Reading the interface between a minibinder and ShcF

The surface this binder covers is a stretch of beta sheet, a long adjoining loop and a hydrophobic patch lined by helices. It belongs to ShcF, a type III chaperone from Pseudomonas.

The target sequence is: MKTNFDRWVDALIARYKLPTPAGKQFEDEVYRFMVNDDIPVKIYGERDGCIYLHSTLGAYQDKYEGFSRELLQANDFSLKKPCLILGLDNQYNLILHARLLPADIEGAQGIASFEHFIDSSSAIKNHFNLK

The 94-residue minibinder starts as: GPLAWKYVIRFRAKDDEQYDRIESIIDRLEDAYDENDIDAYIDIALELAEEQAELLGFVGVVAEFDEENGVVSVYLISEDGELYSIVNAKFDLN

In silico complex, binder last:
């Protein structure tokens, strides 16, 4: 029986006409995509039915006074789904990540959730002129 | 712009230590991919496959390179000879 992750990946493949990976899917799979030649996206499946999205947006450098404050403001409260988290990793890379719940990945909502993540990643990169 | 899907890597890890090792292998795969070093990519992907075969109880590993389309495929081999895909990567041949 296909999992929610499997059905969601199948929907992405069909929507964008991606090459189908050969073989069986494993539990706890990681998928790596490159979107628009500049947005790397990692997708992690979990046994609890959740999916995690992760993208590295670019290196953090203090560009001007108040830059860090603006980054925190970009991580403002929102009722929009999926809930996106802007963060800074241990190597000073700005990252965007999200936890997708089962309802976030069903049917048409699954495609919308993925596209929202991609659009948000691009918007943040453009707003802060990240590489 | 349209989604550009370059590769898939599939794996399991039994614990955090193995997960960290696999992430290190994936970092090396990404470096080889960015350098367009297909031979290195295949060697590193086979390293991942051998660790996965041992973890999952498979009896062998194999890599194939489709030179016409620039596609690297790496598989685990089951006892009855079935192939299970764990790496599929598309390279630009220019």
């Amino acid at each position: 029986m296909k999992t929610n992750f499997d059905r969601w990946v199948d929907a992405l493949i069909a929507r964008y006409k991606l090459p189908t990976p050969a073989g069986k899917q494993f539990e706890d799979e990681v998928y790596r995509f490159m979107v628009n030649d500049d947005i790397p996206v990692k997708i992690y499946g979990e046994r609890d039915g959740c999916i995690y999205l992760h993208s590295t947006l670019g290196a953090y450098q203090d560009k001007y006074e108040g830059f860090s404050r603006e980054l925190l403001q970009a991580n403002d409260f929102s009722l929009k789904k999926p809930c996106l988290i802007l963060g800074l990793d241990n190597q000073y890379n700005l990252i965007l990540h999200a936890r997708l719940l089962p309802a976030d990945i069903e049917g048409a909502q699954g495609i919308a959730s993925f596209e929202h993540f991609i659009d948000s990643s691009s918007a943040i990169k453009n707003h802060f002129n990240l590489k | 712009g349209p989604l550009a899907w370059k590769y898939v890597i599939r794996f399991r890890a039994k614990d955090d230590e193995q997960y960290d090792r696999i992430e290190s292998i994936i970092d090396r795969l990404e470096d080889a991919y960015d350098e367009n070093d297909i031979d290195a990519y295949i060697d590193i992907a086979l390293e991942l496959a051998e660790e996965q075969a041992e973890l999952l109880g498979f009896v062998g590993v194999v890599a194939e390179f489709d030179e016409e389309n620039g596609v690297v495929s790496v598989y685990l081999i089951s006892e009855d000879g079935e192939l299970y895909s764990i790496v599929n990567a598309k390279f630009d041949l220019n």

Every structure and outcome here comes from computation, and none from an experiment. Each variant is compared with the parent sequence, meaning the best design up to that point.

If W5L goes into the binder, is the complex more or less stable? Much more stable, by prediction. In the loop before the binder's first strand, Trp5 rests against the target's Leu18 and Pro19. Leucine keeps Leu18 and trades Pro19 for Ile13, Tyr16 and Phe33, which suggests that the smaller side chain settles further into the hydrophobic patch. The binder's Leu3 and Val8 also reach the target's Ile118 and Ile13, respectively, and its Arg12 gains a salt bridge to Asp28. W5L joins the parent sequence.

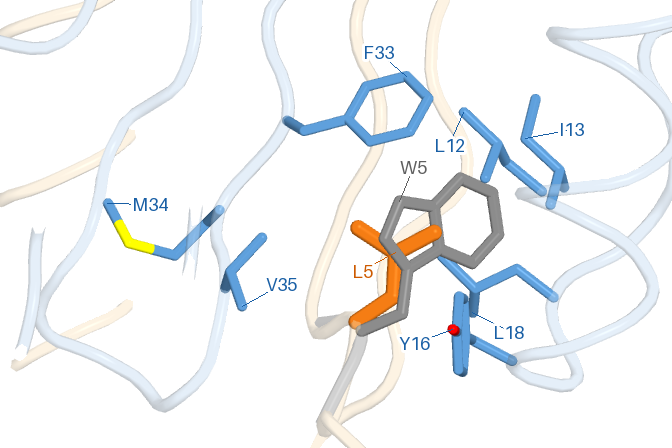
W5L, with the old binder laid onto the new pose, shows the old side chain in gray, the new in orange and target residues including Ile13, Tyr16, Leu18 and Phe33 in blue. The close-ups each come from a single predicted structure, whose polar contacts are dashed; a bond that most other predictions lack is treated as absent in the text.

Suppose we can afford only variants that improve binding: does L5Y qualify? It doesn't; predicted binding drops sharply. Tyrosine still meets the target's Tyr16, Leu18 and Phe33, but exchanges Ile13 for Phe114. A rigid ring with a polar tip probably fits this greasy site less well than leucine.

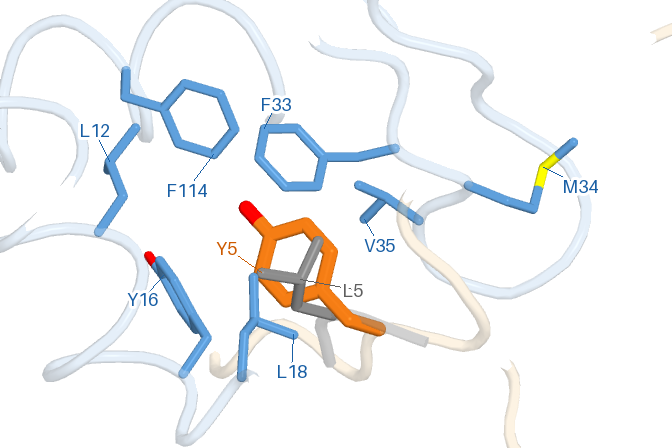
L5Y is shown among the target's Tyr16, Leu18, Phe33 and Phe114.

How would you sum up the effect of I9W? Greatly reduced binding in the model. Ile9, on the binder's first strand, makes a backbone hydrogen bond with the target's Arg32. Tryptophan keeps that bond and lays its ring against the arginine, so the contacts do not explain the loss. One possibility is that isoleucine, branched close to the backbone, supports the strand better.

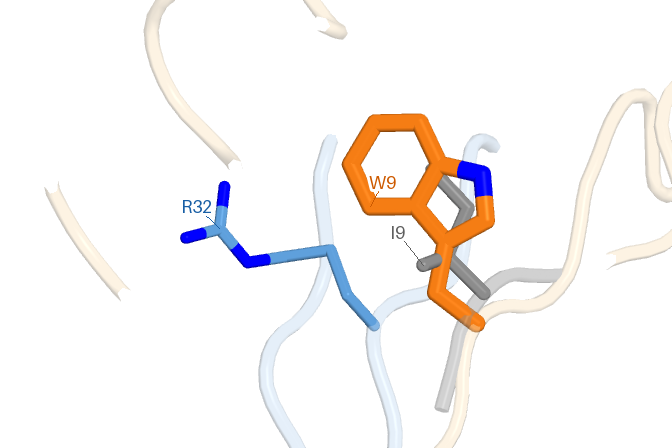
I9W is shown beside the target's Arg32.

Does K6P weaken or strengthen the association? It is predicted to weaken it severely. Lys6, on the first strand, bonds to the backbone of the target's Met34 and forms a salt bridge with Asp37. Proline only grazes these residues, and the binder's neighboring Tyr7 loses its own backbone bond to Met34. With no amide hydrogen and a constrained backbone, proline likely disrupts the pairing of the two strands.

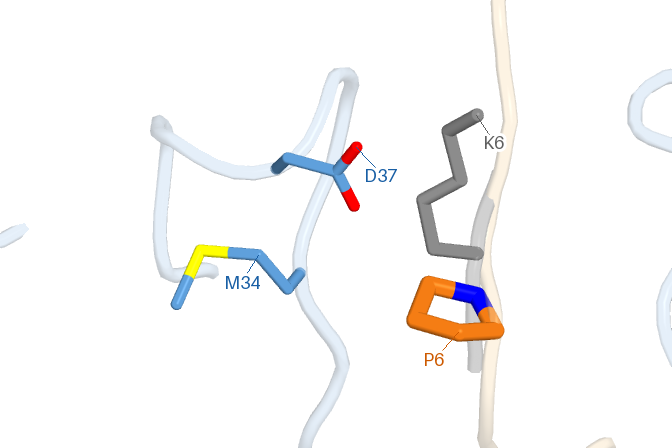
K6P appears with the target's Met34 and Asp37.

Does L5F reduce the binder's affinity? Yes, predicted affinity falls. Phenylalanine keeps all of leucine's partners, adds the target's Leu12, Val35 and Phe114, and makes a backbone bond to Tyr16. More contact, then, need not mean a better design. Since tryptophan, tyrosine and phenylalanine all trail leucine, the site seems to prefer a compact aliphatic group.

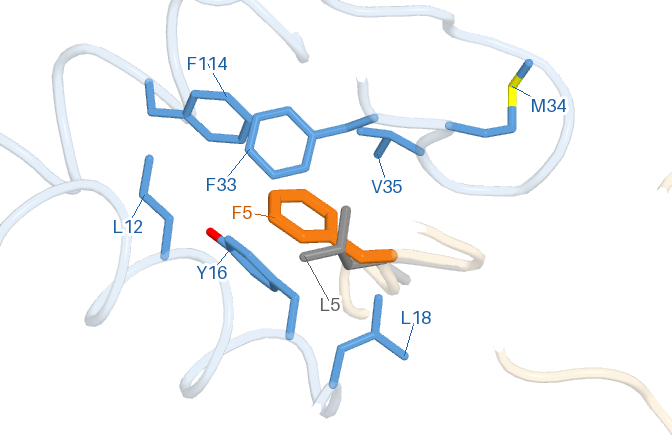
L5F is drawn with target residues including Leu12, Tyr16, Phe33, Val35 and Phe114.

Is the I9E variant a better binder, a worse one or equivalent? About equivalent, as computed. Glutamate keeps the backbone bond to the target's Arg32 and adds a salt bridge to it, while the binder's Glu23 loses its bridge to the same arginine. One charge pair may simply replace another. Ile9 stays.

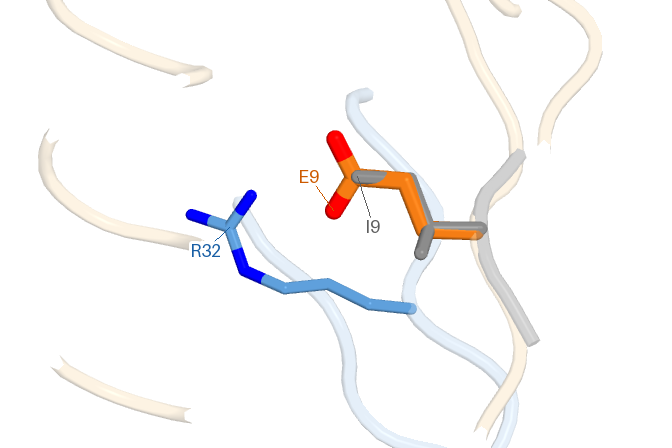
I9E is shown next to the target's Arg32.

With Y75F in the binder, does the complex gain or lose stability? Its modelled stability stays about the same. Tyr75, on the third strand, only brushes the target's Ala22, and phenylalanine has no lasting contact with the target. The hydroxyl appears to matter little, and the swap is not kept.

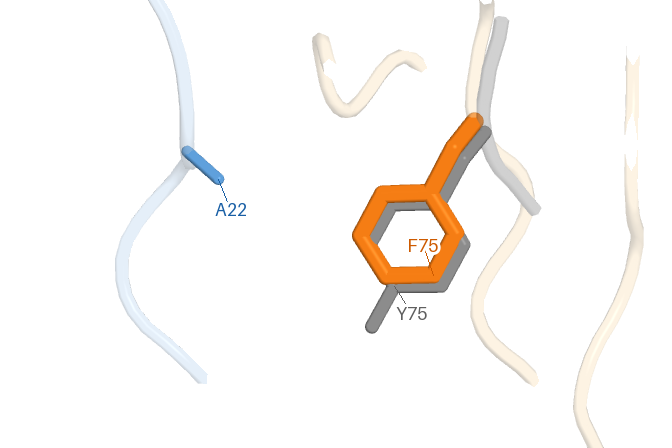
Y75F appears near the target's Ala22.

If only improved binding earns a place, does F11S get one? No, predicted binding falls steeply. Phe11, at the end of the first strand, leans on the target's Val30 and bonds to its backbone. With serine, the binder cannot be placed reliably on the target, so there are no new contacts to interpret. The large hydrophobic side chain may be what anchors this end of the strand.

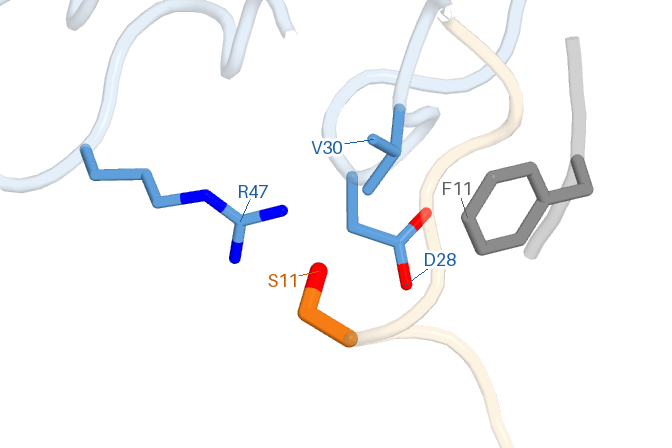
F11S, laid onto the parent's pose, is shown with the target's Asp28, Val30 and Arg47.

What, in brief, does I9L do to binding? It lowers it, according to the prediction. Leucine retains the backbone bond and touches the side chain of the target's Arg32. Further along, the binder's Lys6 and Tyr7 lose contacts with the target's Met34, and Leu5 shifts from the target's Ile13 to Val35. Merely moving the side chain's branch point seems enough to disturb the strand.

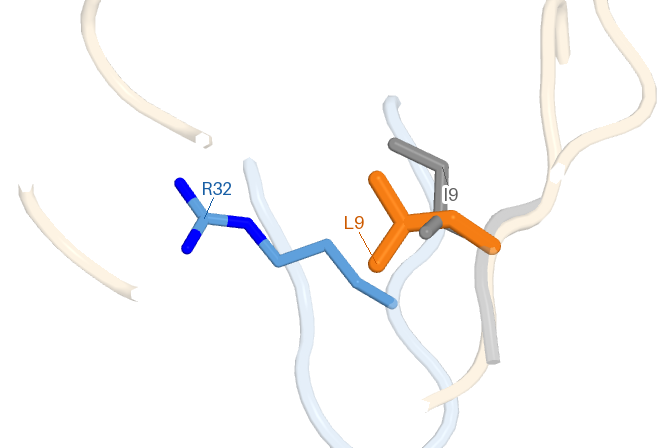
I9L is drawn alongside the target's Arg32.

Does L3R loosen or tighten the binder's hold? Neither, in the model. Leu3, in the binder's opening loop, lies against the target's Tyr16, Val35, Phe114 and Ile118. Arginine keeps only Tyr16 of these, but forms salt bridges with Glu115 and Asp119. Charge pairing plausibly makes up for the lost hydrophobic contact. The parent sequence keeps Leu3.

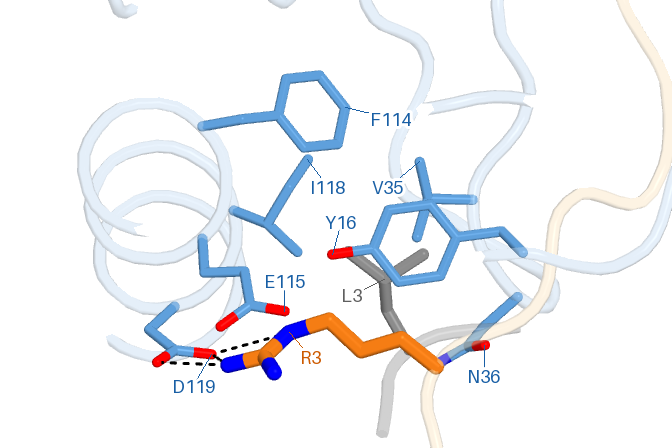
L3R is shown with target residues including Tyr16, Phe114, Glu115 and Asp119.

Does K6R cost the binder any affinity? No, expected affinity is essentially unchanged. Arginine reproduces lysine's backbone bond to the target's Met34 and its salt bridge with Asp37, and lies against both residues. Either long, positive side chain appears to serve, and Lys6 remains.

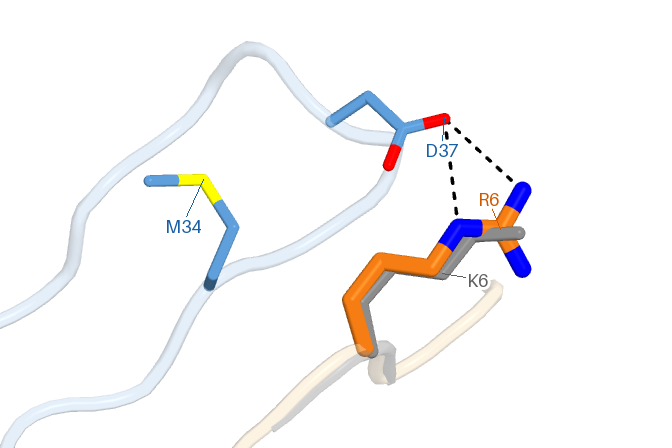
K6R is drawn beside the target's Met34 and Asp37.

How does N88R rate: better, worse or equivalent? A far worse binder, by prediction. Asn88, on the fourth strand, sits against the target's Pro19, and arginine extends to Leu18 as well. However, the binder's Val71 loses touch with Pro19, and its Arg12 lets go of the target's Phe26 and Asp28. A long, charged side chain may crowd this nonpolar part of the target loop.

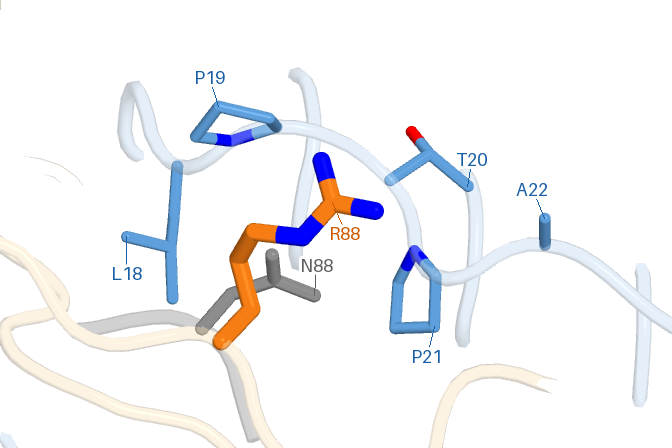
N88R appears along the target loop from Leu18 to Ala22.

Would S85L make the complex more stable or less? Much less stable, as modelled. Ser85, also on the fourth strand, touches the target's Pro21 and hydrogen bonds to the backbone of Ala22 through both its own backbone and its hydroxyl. Leucine keeps only the Pro21 contact, and the binder's Arg10 loses its bond to Ala22 too. A small polar residue probably lets the loop lie close enough for these bonds.

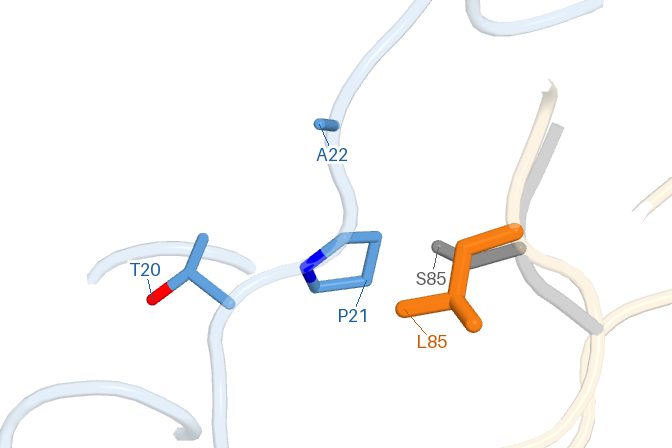
S85L is shown with the target's Thr20, Pro21 and Ala22.

On a budget reserved for gains in binding, is F11H worth making? It isn't; computed binding goes far down. Phe11's grip on the target's Val30 gives way to a complex with no dependable arrangement. Histidine is aromatic, but smaller and more polar, so together with serine it suggests that this position needs hydrophobic bulk.

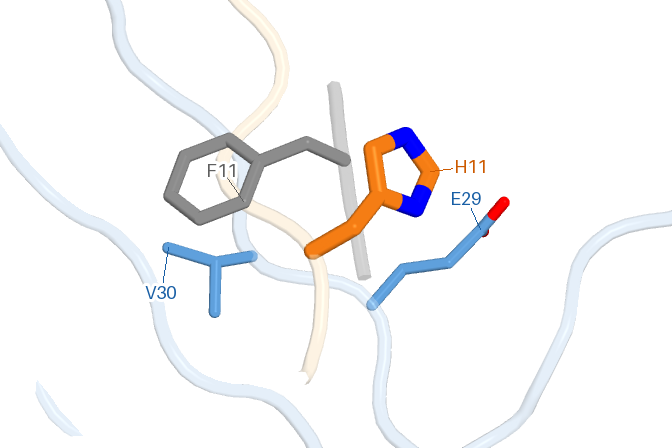
F11H, laid onto the parent's pose, appears with the target's Glu29 and Val30.

What is the consequence of I9Y for binding? A large predicted reduction. Like tryptophan, tyrosine preserves the backbone bond and rests against the target's Arg32. The binder's Asp27 gains a salt bridge to that arginine, but its Leu5 and Lys6 lose side-chain contact with the target's Leu18 and Met34, respectively. A bulky ring here may unsettle the rest of the strand.

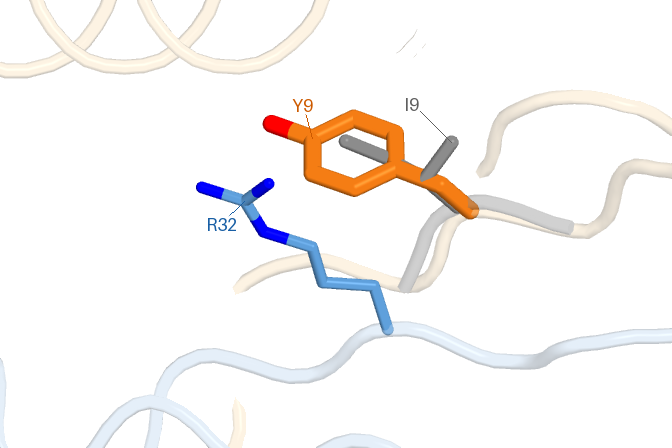
I9Y is shown by the target's Arg32.

Is the association weaker or stronger with Y84R? Neither, the prediction says. Tyr84, on the fourth strand, lies along the target's Gly23, Lys24 and Phe26 and hydrogen bonds to Glu29. Arginine keeps Phe26, bonds to the Lys24 backbone and forms a salt bridge with Glu29. Meanwhile the binder's Arg10 and Arg12 lose their bridges to the target's Glu29 and Asp28, so gains and losses seem to cancel. Tyr84 stays.

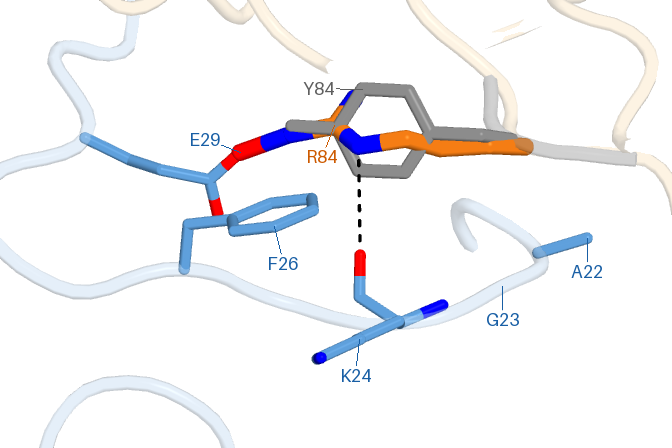
Y84R is drawn with target residues including Gly23, Lys24, Phe26 and Glu29.

Does E30D lower affinity for the target? No, it raises predicted affinity. On the binder's first helix, Glu30 and its replacement both form a salt bridge with the target's Arg32. The binder's Glu23 gives up its bridge to that arginine, and its Arg10 gains contact with the target's Glu29. The contacts offer no clear explanation, though a shorter side chain may lose less freedom on pairing. E30D is carried forward with W5L.

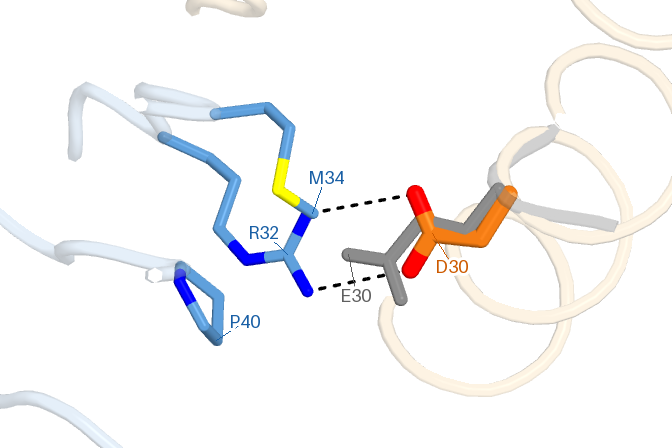
E30D appears with the target's Arg32, Met34 and Pro40.

What is your verdict on Y7S: better, worse or equivalent? A better binder, as computed. Tyr7, on the first strand, bonds to the backbone of the target's Met34 and presses against its side chain. Serine keeps only the backbone bond, and the binder's Lys6 also loses side-chain contact with Met34. Lost contacts do not explain a gain, but perhaps the ring crowds the paired strands. Y7S enters the parent sequence.

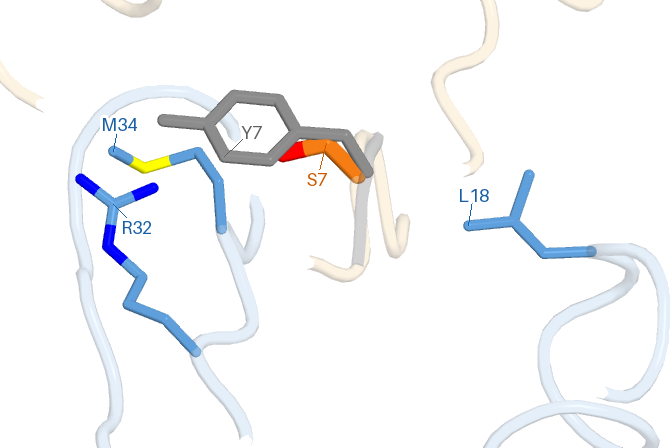
Y7S is shown with the target's Leu18, Arg32 and Met34.

If I9Q goes into this parent sequence, does stability rise or fall? The complex is predicted to be much less stable. Glutamine keeps the backbone bond to the target's Arg32, and the binder's Val8 and Ile26 gain contacts with the target's Leu18 and Arg32, so the contacts leave the loss unexplained. A reading that fits every swap here is that isoleucine's shape suits the strand, and only glutamate offsets its removal, through attraction to Arg32.

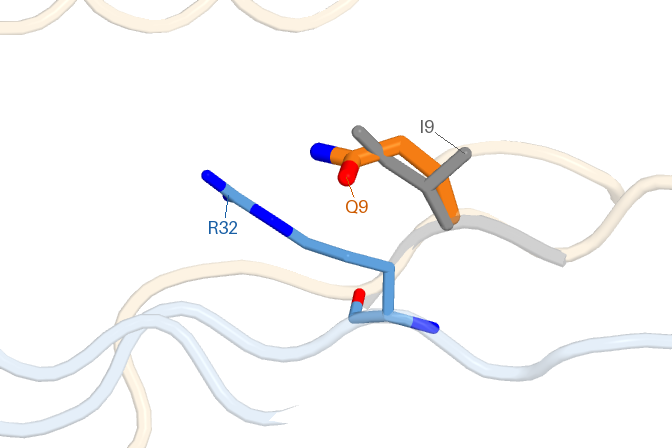
I9Q is drawn next to the target's Arg32.

The best design overall is W5L/Y7S/E30D, which is predicted to bind far better than the start and has a confidently modelled interface.

Its sequence is: GPLALKSVIRFRAKDDEQYDRIESIIDRLDDAYDENDIDAYIDIALELAEEQAELLGFVGVVAEFDEENGVVSVYLISEDGELYSIVNAKFDLN

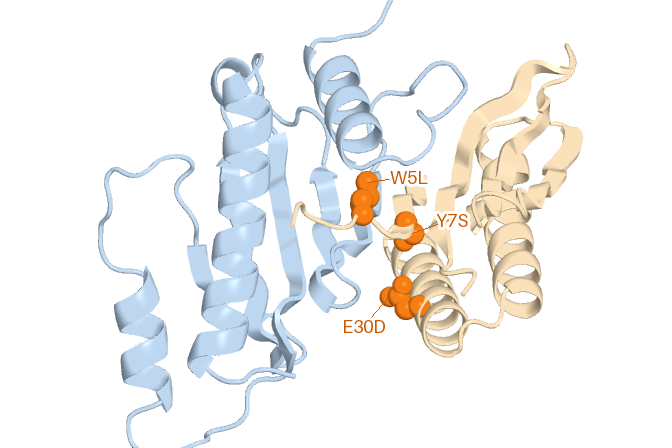
The whole final complex shows the target in pale blue and the binder in pale orange, with side chains that differ from the start as orange spheres.

So what does ShcF want from a binder? The predictions favor a first strand whose backbone, at positions 6, 7, 9 and 11, pairs with the target's Met34, Arg32 and Val30. Along it they favor lysine or arginine at 6 facing the target's Asp37, serine over tyrosine at 7, isoleucine or glutamate at 9, and phenylalanine at 11. Just ahead of the strand, leucine at 5 suits the hydrophobic patch, while position 3 accepts leucine or arginine. On the binder's helix, aspartate at 30 is preferred to glutamate opposite the target's Arg32. Against the target's long loop, the binder's small polar Ser85 and Asn88 are favored, with tyrosine or arginine at 84.

The predictions argue against aromatic rings at binder position 5, proline at 6, leucine, glutamine or large rings at 9, polar replacements at 11, and bulkier side chains at 85 or 88. Above all, they favor side chains that fit their sites and preserve the backbone hydrogen bonds over those that merely touch more of the target.